Client: A tyrosine flanked by a histidine and a cysteine stands out in this site, with side chains from several binder helices gathered around it. The target is a 4-carboxymuconolactone decarboxylase domain protein from Rhodothermales, possibly just one domain of it.

The target sequence is: MATTTAEETAAEQVHEKAEQALGFVPNLITEITDENPAVADAYLTSQALVEEGGVLSAAEQQAVILAVSSYNDCHYCTKAHAVAGQQAGLDAETVETINEGGLPSDDRLKSLVRATRRIFGKRGWLSDVDEAEFADLGLERPELYEIVALAGIKTISNYVNHIADTEVDEPFQT

The starting 80-residue minibinder is: SDADLSSSEEIEIMQEMFNLSAEIVAKRHGIASGEDALSSDKGRKRVNNLFLFLFFSFMSSKKNSLRGAKAKMEELLAAS

Predicted complex (target, then binder):
């Protein structure tokens, strides 16, 4: 009984945050909020904090996200992030290379993509040698922890989308 | 349906959807244009976030297509 009133207040706060951050409430946010407003709040809040307070630039954040998306083999995901990445300053060759599993030629972006894939491949179990390698490349724990955050936040939206709507790729559309 | 779209046509539609998202951000923040919204690192982050949210929100339905999602973004801009 009492949780219904508290949940309505939490849902209203999430919708207000979405409107302030995005200018409206997207269907994804409505879907999460209707089922579990705490999850929607956590997602919106963490995304806003990392975007504004993180140490990576917009282009650098998109390179990390592209590397995560290409790892997940999501047809539309990688293309949508490629568009966002190019608009954030990644050139088309860089986007294509990352999407194909390669390493971009720009040294900073190469280092970020390498670290992202190493973290995923080792599921976060970096050795002292791994950390020393990345530190020599200018990627210390602030950068490495942001990579983890970006990957985790992206997973929330991707997997909720999959659960909420049986994923409909072009081969499965009627 | 998007069954007749080439890979390059899919990218073109997504680019158009990105540009719509930039215009929406500009209107919502009192900025002169989507291009101006994209002129700062913070503006680019806002537009990227909106584009990806809209894209995946509209594409989550089994009945939506890229063309349909773009049309919905056009409606959203007109209402902004």
């Amino acid at each position: 009984m009492a949780t219904t009133t508290a949940e309505e207040t939490a849902a209203e706060q999430v919708h207000e945050k979405a409107e302030q951050a995005l200018g409206f409430v997207p269907n994804l946010i409505t879907e999460i909020t209707d089922e579990n407003p705490a999850v929607a709040d956590a997602y919106l809040t963490s995304q806003a904090l990392v975007e504004e307070g993180g140490v990576l630039s917009a282009a650098e954040q998109q390179a990390v996200i592209l590397a995560v998306s290409s790892y997940n083999d999501c047809h539309y995901c990688t293309k949508a992030h490629a568009v966002a990445g190019q608009q954030a300053g990644l050139d088309a060759e860089t986007v294509e290379t990352i999407n194909e599993g390669g390493l971009p030629s720009d040294d900073r972006l190469k280092s970020l993509v390498r670290a992202t894939r190493r973290i995923f491949g080792k599921r976060g179990w970096l050795s002292d040698v791994d950390e020393a390698e990345f530190a020599d490349l200018g990627l210390e724990r602030p950068e490495l922890y942001e990579i983890v955050a970006l990957a985790g936040i992206k997973t929330i939206s991707n997997y909720v989308n999959h659960i909420a709507d049986t994923e409909v790729d072009e081969p499965f559309q009627t | 349906s998007d069954a007749d779209l080439s890979s390059s046509e899919e990218i073109e539609i997504m680019q158009e959807m990105f540009n719509l998202s930039a215009e929406i951000v500009a209107k919502r923040h009192g900025i002169a244009s989507g291009e101006d919204a994209l002129s700062s690192d913070k503006g680019r982050k806002r537009v990227n976030n909106l584009f990806l949210f809209l894209f995946f929100s509209f594409m989550s339905s089994k009945k939506n297509s890229l063309r349909g999602a773009k049309a919905k973004m056009e409606e959203l801009l007109a209402a902004s």

How does it sit?

Consultant: Every structure and binding effect here is computed, not measured. The tyrosine is the target's Tyr76. Binder helix 1 runs along target residues His75 to Gln87. Helix 3 lays hydrophobic side chains against the target's Ala80, His81, Ala84 and the region around Phe24, with helix 4 contributing too.

Client: Take E10K. The binder's Glu10, in helix 1, hydrogen-bonds to the target's His75 and forms a salt bridge with Lys79.

Consultant: That candidate is predicted to bind more weakly, so the start remains the working design. No reliable pose emerges. The likely trouble is that a positive charge now faces the target's Lys79, turning attraction into repulsion.

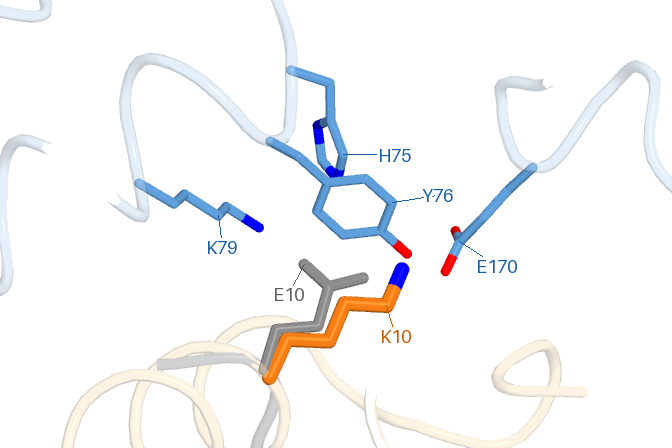
E10K laid onto the earlier pose near the target's His75, Tyr76 and Lys79, with the old side chain gray, the new one orange and target residues blue. Throughout, dashed lines are the polar contacts of just the one model drawn; some don't hold up in repeat predictions, and the text doesn't count them.

Client: What about L52P+F56N in helix 3? The binder's Leu52 rests on the target's Ala80, His81 and Ala84, and Phe56 on Cys77 and His81.

Consultant: Predicted binding is about the same, and the pair is not kept. The binder docks differently, however: Pro52 meets the target's Gly23, while Asn56 only grazes Leu22 and Gly23. The tie therefore doesn't show that the old side chains are dispensable in the original pose.

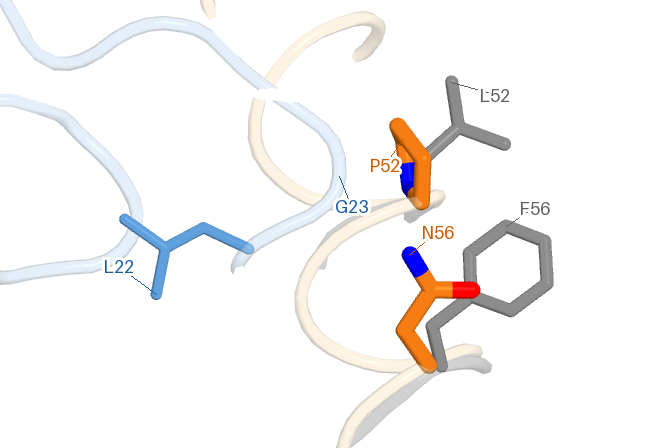
L52P+F56N near the target's Leu22 and Gly23, with the old binder laid onto the new pose.

Client: And K45Y? The binder's Lys45, in helix 3, lies against the target's Glu51, Ser57, Ala58 and Gln61 and hydrogen-bonds to the backbone of Leu56.

Consultant: The edit is computed to be unfavorable and is dropped. The binder's placement becomes uncertain. A flexible, positive lysine plausibly suits this spot, with its glutamate and backbone carbonyls, better than a stiff, neutral ring.

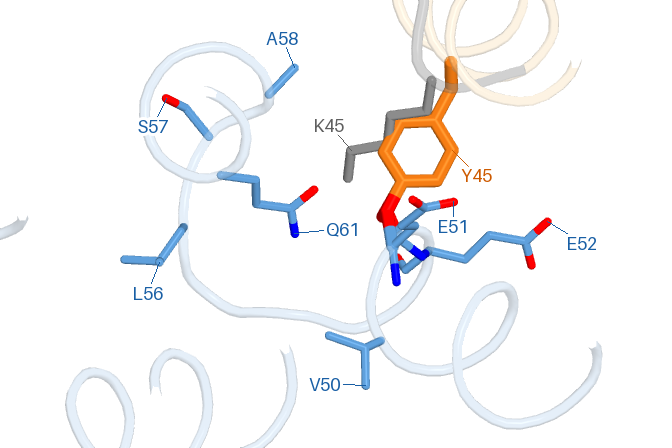
K45Y beside the target's Glu51, Leu56, Ser57, Ala58 and Gln61.

Client: How does F18Y fare? The binder's Phe18, in helix 1, covers the target's Val83, Ala84 and Gln87.

Consultant: This candidate is predicted to bind much more tightly and becomes the working design. Tyr18 covers the same residues. Elsewhere, the binder's Arg28 gains a hydrogen bond to the target's Leu22 backbone, while Glu10 loses its bond to His75. A hydroxyl may suit the polar edge near Gln87, but it makes no identified hydrogen bond, so the contacts don't explain the size of the gain.

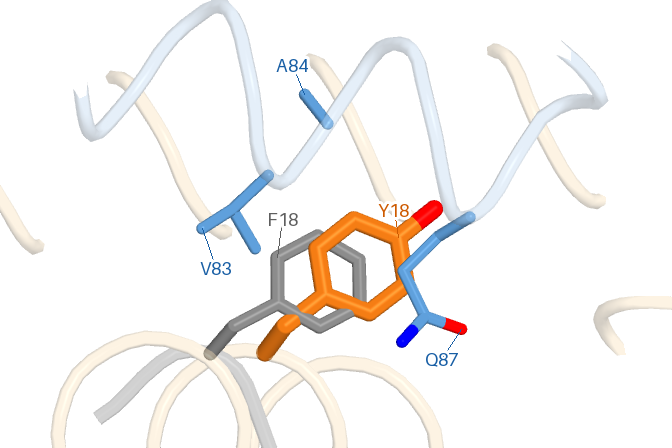
F18Y beside the target's Val83, Ala84 and Gln87.

Client: Suppose the edit is L52H, at the binder leucine lying on the target's Ala80, His81 and Ala84.

Consultant: Weaker binding is predicted, so leucine stays. His52 hydrogen-bonds to the target's Tyr43 but gives up the leucine's packing, and the binder's Phe56 comes away from His81. In this pose, a polar bond seems a poor trade for nonpolar cover over the alanines.

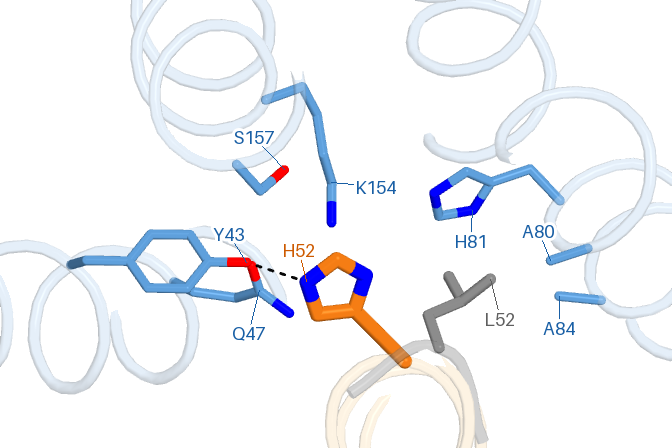
L52H among the target's Tyr43, Ala80, His81 and Ala84.

Client: What does F55V do? The binder's Phe55, in helix 3, touches the target's Tyr76 and Ala80.

Consultant: It is computed to be roughly neutral and is not adopted. Val55 keeps Ala80 but no longer reaches Tyr76. Other binder residues still touch that tyrosine, which may make this ring expendable.

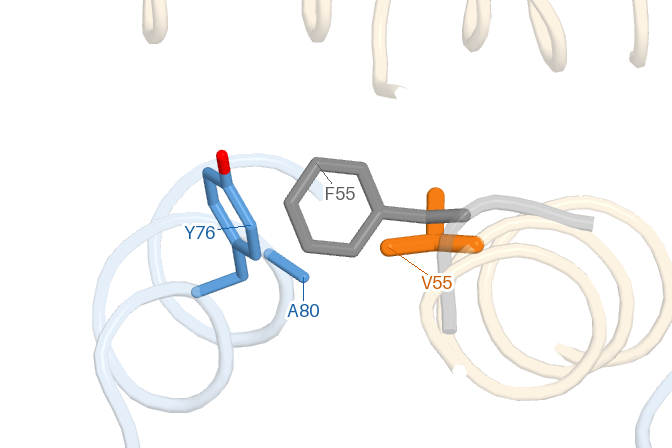
F55V beside the target's Tyr76 and Ala80.

Client: Consider M14F. In the working design, the binder's Met14 sits in helix 1 against the target's Tyr76, Lys79 and Val83.

Consultant: That is computed to be strongly unfavorable, and methionine stays. The candidate has no trustworthy docked position. Methionine can bend to fit between those side chains, where a rigid, wider ring probably cannot.

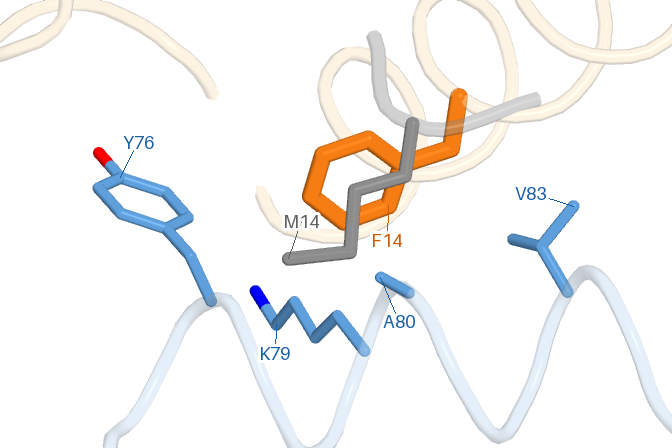
M14F among the target's Tyr76, Lys79, Ala80 and Val83.

Client: What of R44K+F53L, both in helix 3? The binder's Arg44 touches the target's Ala88, and Phe53 contacts Leu22, Ile29, Tyr43, Leu44 and Gln47.

Consultant: Together they are predicted to bind more tightly, and both enter the working design. Lys44 stays on Ala88 and adds a hydrogen bond to its backbone. Leu53 keeps the target's Leu22, Tyr43 and Leu44, and the binder's Glu10 regains its bond to His75. The new backbone bond or an easier fit for leucine could be responsible, but neither edit is seen alone.

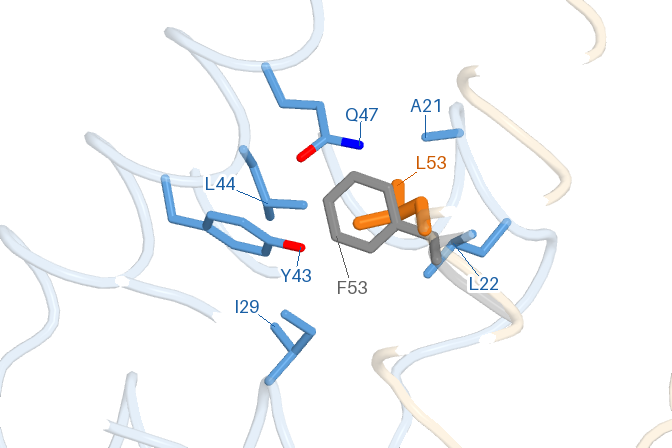
The F53L edit among the target's Leu22, Ile29, Tyr43, Leu44 and Gln47.

Client: How about N48T? The binder's Asn48, in helix 3, rests against the target's Ala84.

Consultant: Predicted binding is essentially unchanged, so asparagine stays. Thr48 touches both Ala84 and Gln62 on the target, but the binder's Lys45 and Asn49 lose hydrogen bonds to the Gly54 backbone and Gln47, respectively. Gains and losses may simply cancel.

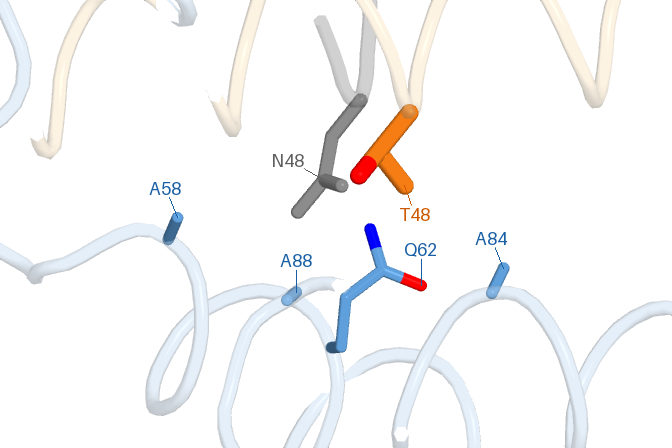
N48T near the target's Gln62 and Ala84.

Client: Then E10D. The binder's Glu10 now leans on the target's Tyr76, besides its hydrogen bond to His75 and salt bridge with Lys79.

Consultant: The candidate is predicted to bind far more weakly and is set aside, with no dependable pose to inspect. Aspartate keeps the charge but is a methylene shorter. Taken with E10K, this suggests that the position needs both a negative charge and glutamate's reach.

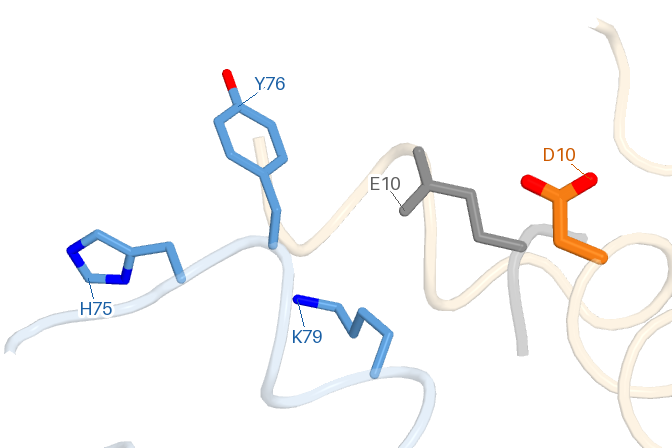
E10D near the target's His75, Tyr76 and Lys79.

Client: What happens with F58L? The binder's Phe58, in helix 3, lies against the target's Phe24 and Phe172.

Consultant: The edit is computed to be favorable and joins the working design. Leu58 keeps Phe24 and lets go of Phe172, while the binder's Leu53 picks up the target's Gln47. A smaller side chain may let the helix settle more comfortably, though the contacts alone don't establish why.

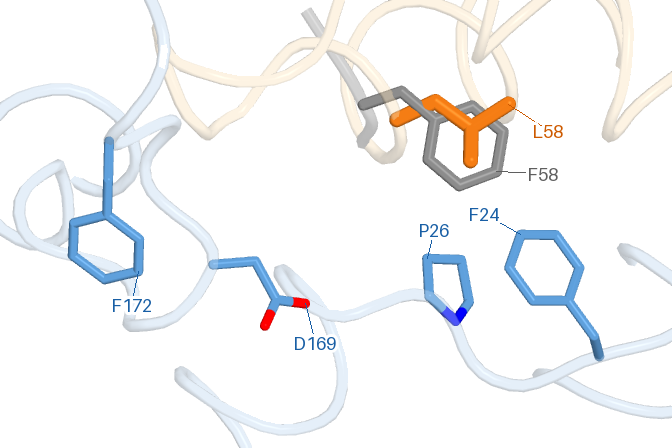
F58L near the target's Phe24, Pro26 and Phe172.

Client: And F56P? The binder's Phe56 currently covers the target's Cys77, Ala80 and His81.

Consultant: Much weaker binding is predicted, so phenylalanine stays. Pro56 leaves that patch and only brushes the target's Lys154 and Asn161, and the binder's Ser7 and Lys45 also lose hydrogen bonds. Proline removes the ring and probably distorts helix 3. The earlier L52P+F56N pair loses this ring without a predicted penalty, but in another pose, so the lesson applies only to this docking.

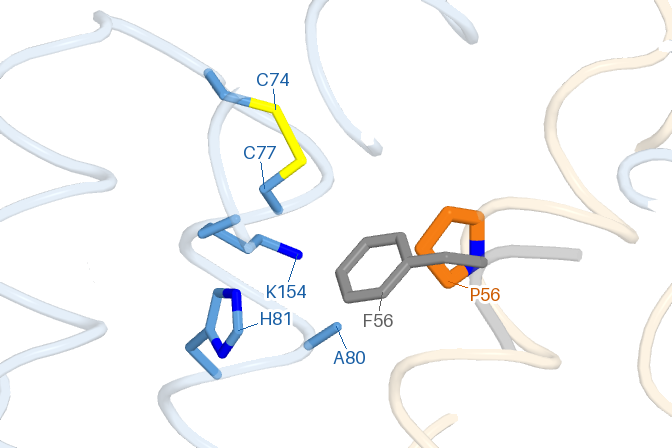
F56P near the target's Cys77, Ala80, His81 and Lys154.

Client: What about S7D? The binder's Ser7, in helix 1, hydrogen-bonds to the target's Lys79.

Consultant: It is predicted to bind about as tightly as the working design, which keeps its serine. Asp7 forms a salt bridge with Lys79. That lysine already pairs with the binder's Glu10, so another acid may add little.

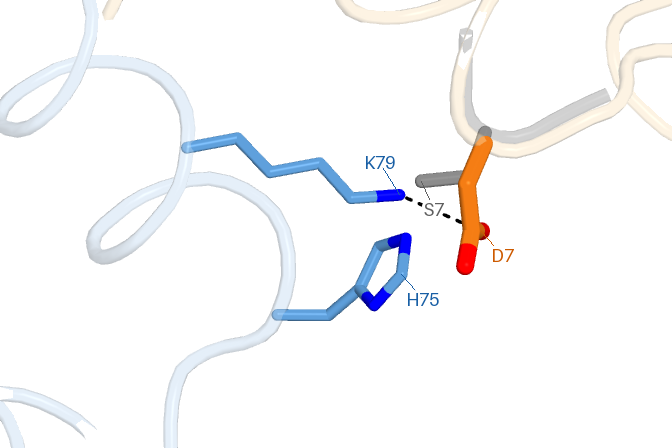
S7D near the target's His75 and Lys79.

Client: Take D41V. The binder's Asp41, in helix 3, touches the target's Ser57 and hydrogen-bonds to the backbone of Ala58.

Consultant: This one is computed to be highly unfavorable and is not carried forward. Val41 has no lasting contact with the target, and the binder's Lys44 slips off Ala88. The target's Ala58 begins a helix, where an exposed backbone NH would welcome a carboxylate. Valine cannot accept that bond with its side chain, which likely costs the binder an anchor.

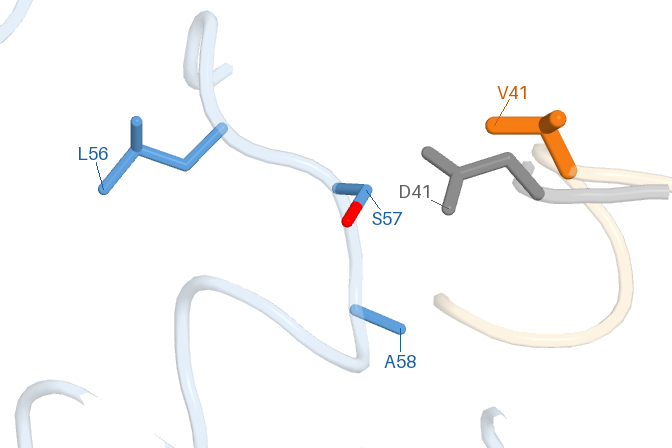
D41V beside the target's Leu56, Ser57 and Ala58.

Client: And K62R? The binder's Lys62, in a loop, lies against the target's Asp165 and hydrogen-bonds to it through its own backbone.

Consultant: The computed effect is about neutral, so lysine stays. Arg62 keeps those contacts and adds a salt bridge with Asp165. Water competes for exposed charges, which may be why the extra pairing brings no clear benefit.

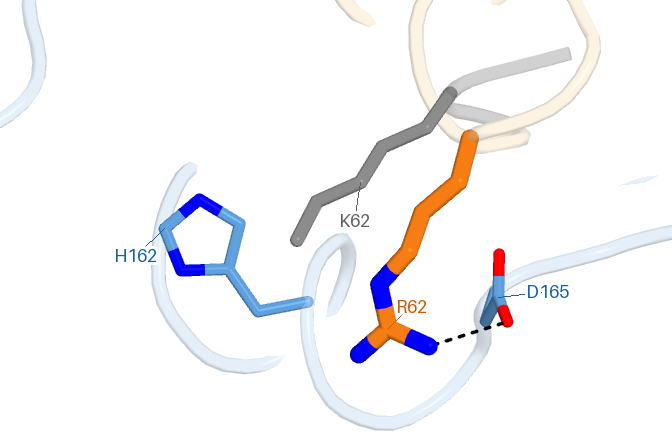
K62R near the target's His162 and Asp165.

Client: Which design comes out best overall?

Consultant: The one carrying F18Y+R44K+F53L+F58L. It is predicted to bind much more tightly than the start, with a confidently modelled interface.

Its sequence is: SDADLSSSEEIEIMQEMYNLSAEIVAKRHGIASGEDALSSDKGKKRVNNLFLLLFFSLMSSKKNSLRGAKAKMEELLAAS

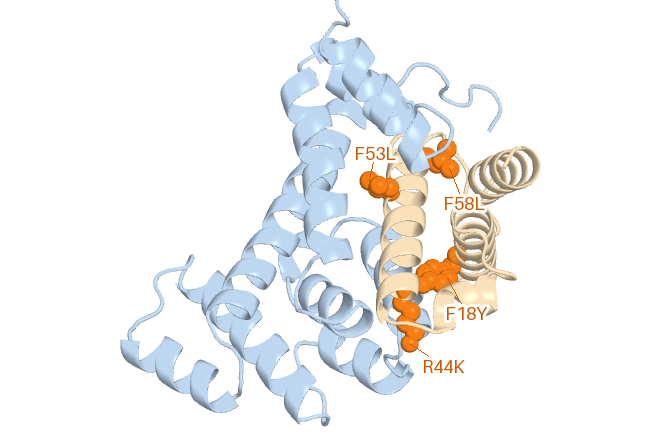
The whole final complex, with the target pale blue, the binder pale orange and the side chains that differ from the start as orange spheres.

Client: So what does this target want from a binder?

Consultant: The predictions favor a nonpolar center held by well-placed polar groups. On binder helix 1, that means glutamate at 10 for the target's His75 and Lys79, flexible methionine at 14 beside Tyr76, and tyrosine at 18 over Val83, Ala84 and Gln87.

On helix 3, they favor aspartate at 41 and lysine at 45 to grip the target's backbone from Gly54 to Ala58. In this pose, the binder's Leu52 and Phe56 suit the patch around the target's Ala80 and His81. Leucine is preferred to phenylalanine at binder position 58, against the target's Phe24, while Lys44 and Leu53 are supported only as a pair.

Binder positions 7, 48, 55 and 62 tolerate the alternatives seen, and extra salt bridges bring no clear predicted gain. The predictions argue against reversing or shortening the acid at 10, rigid rings at 14 or 45, valine at 41, histidine at 52 and proline at 56.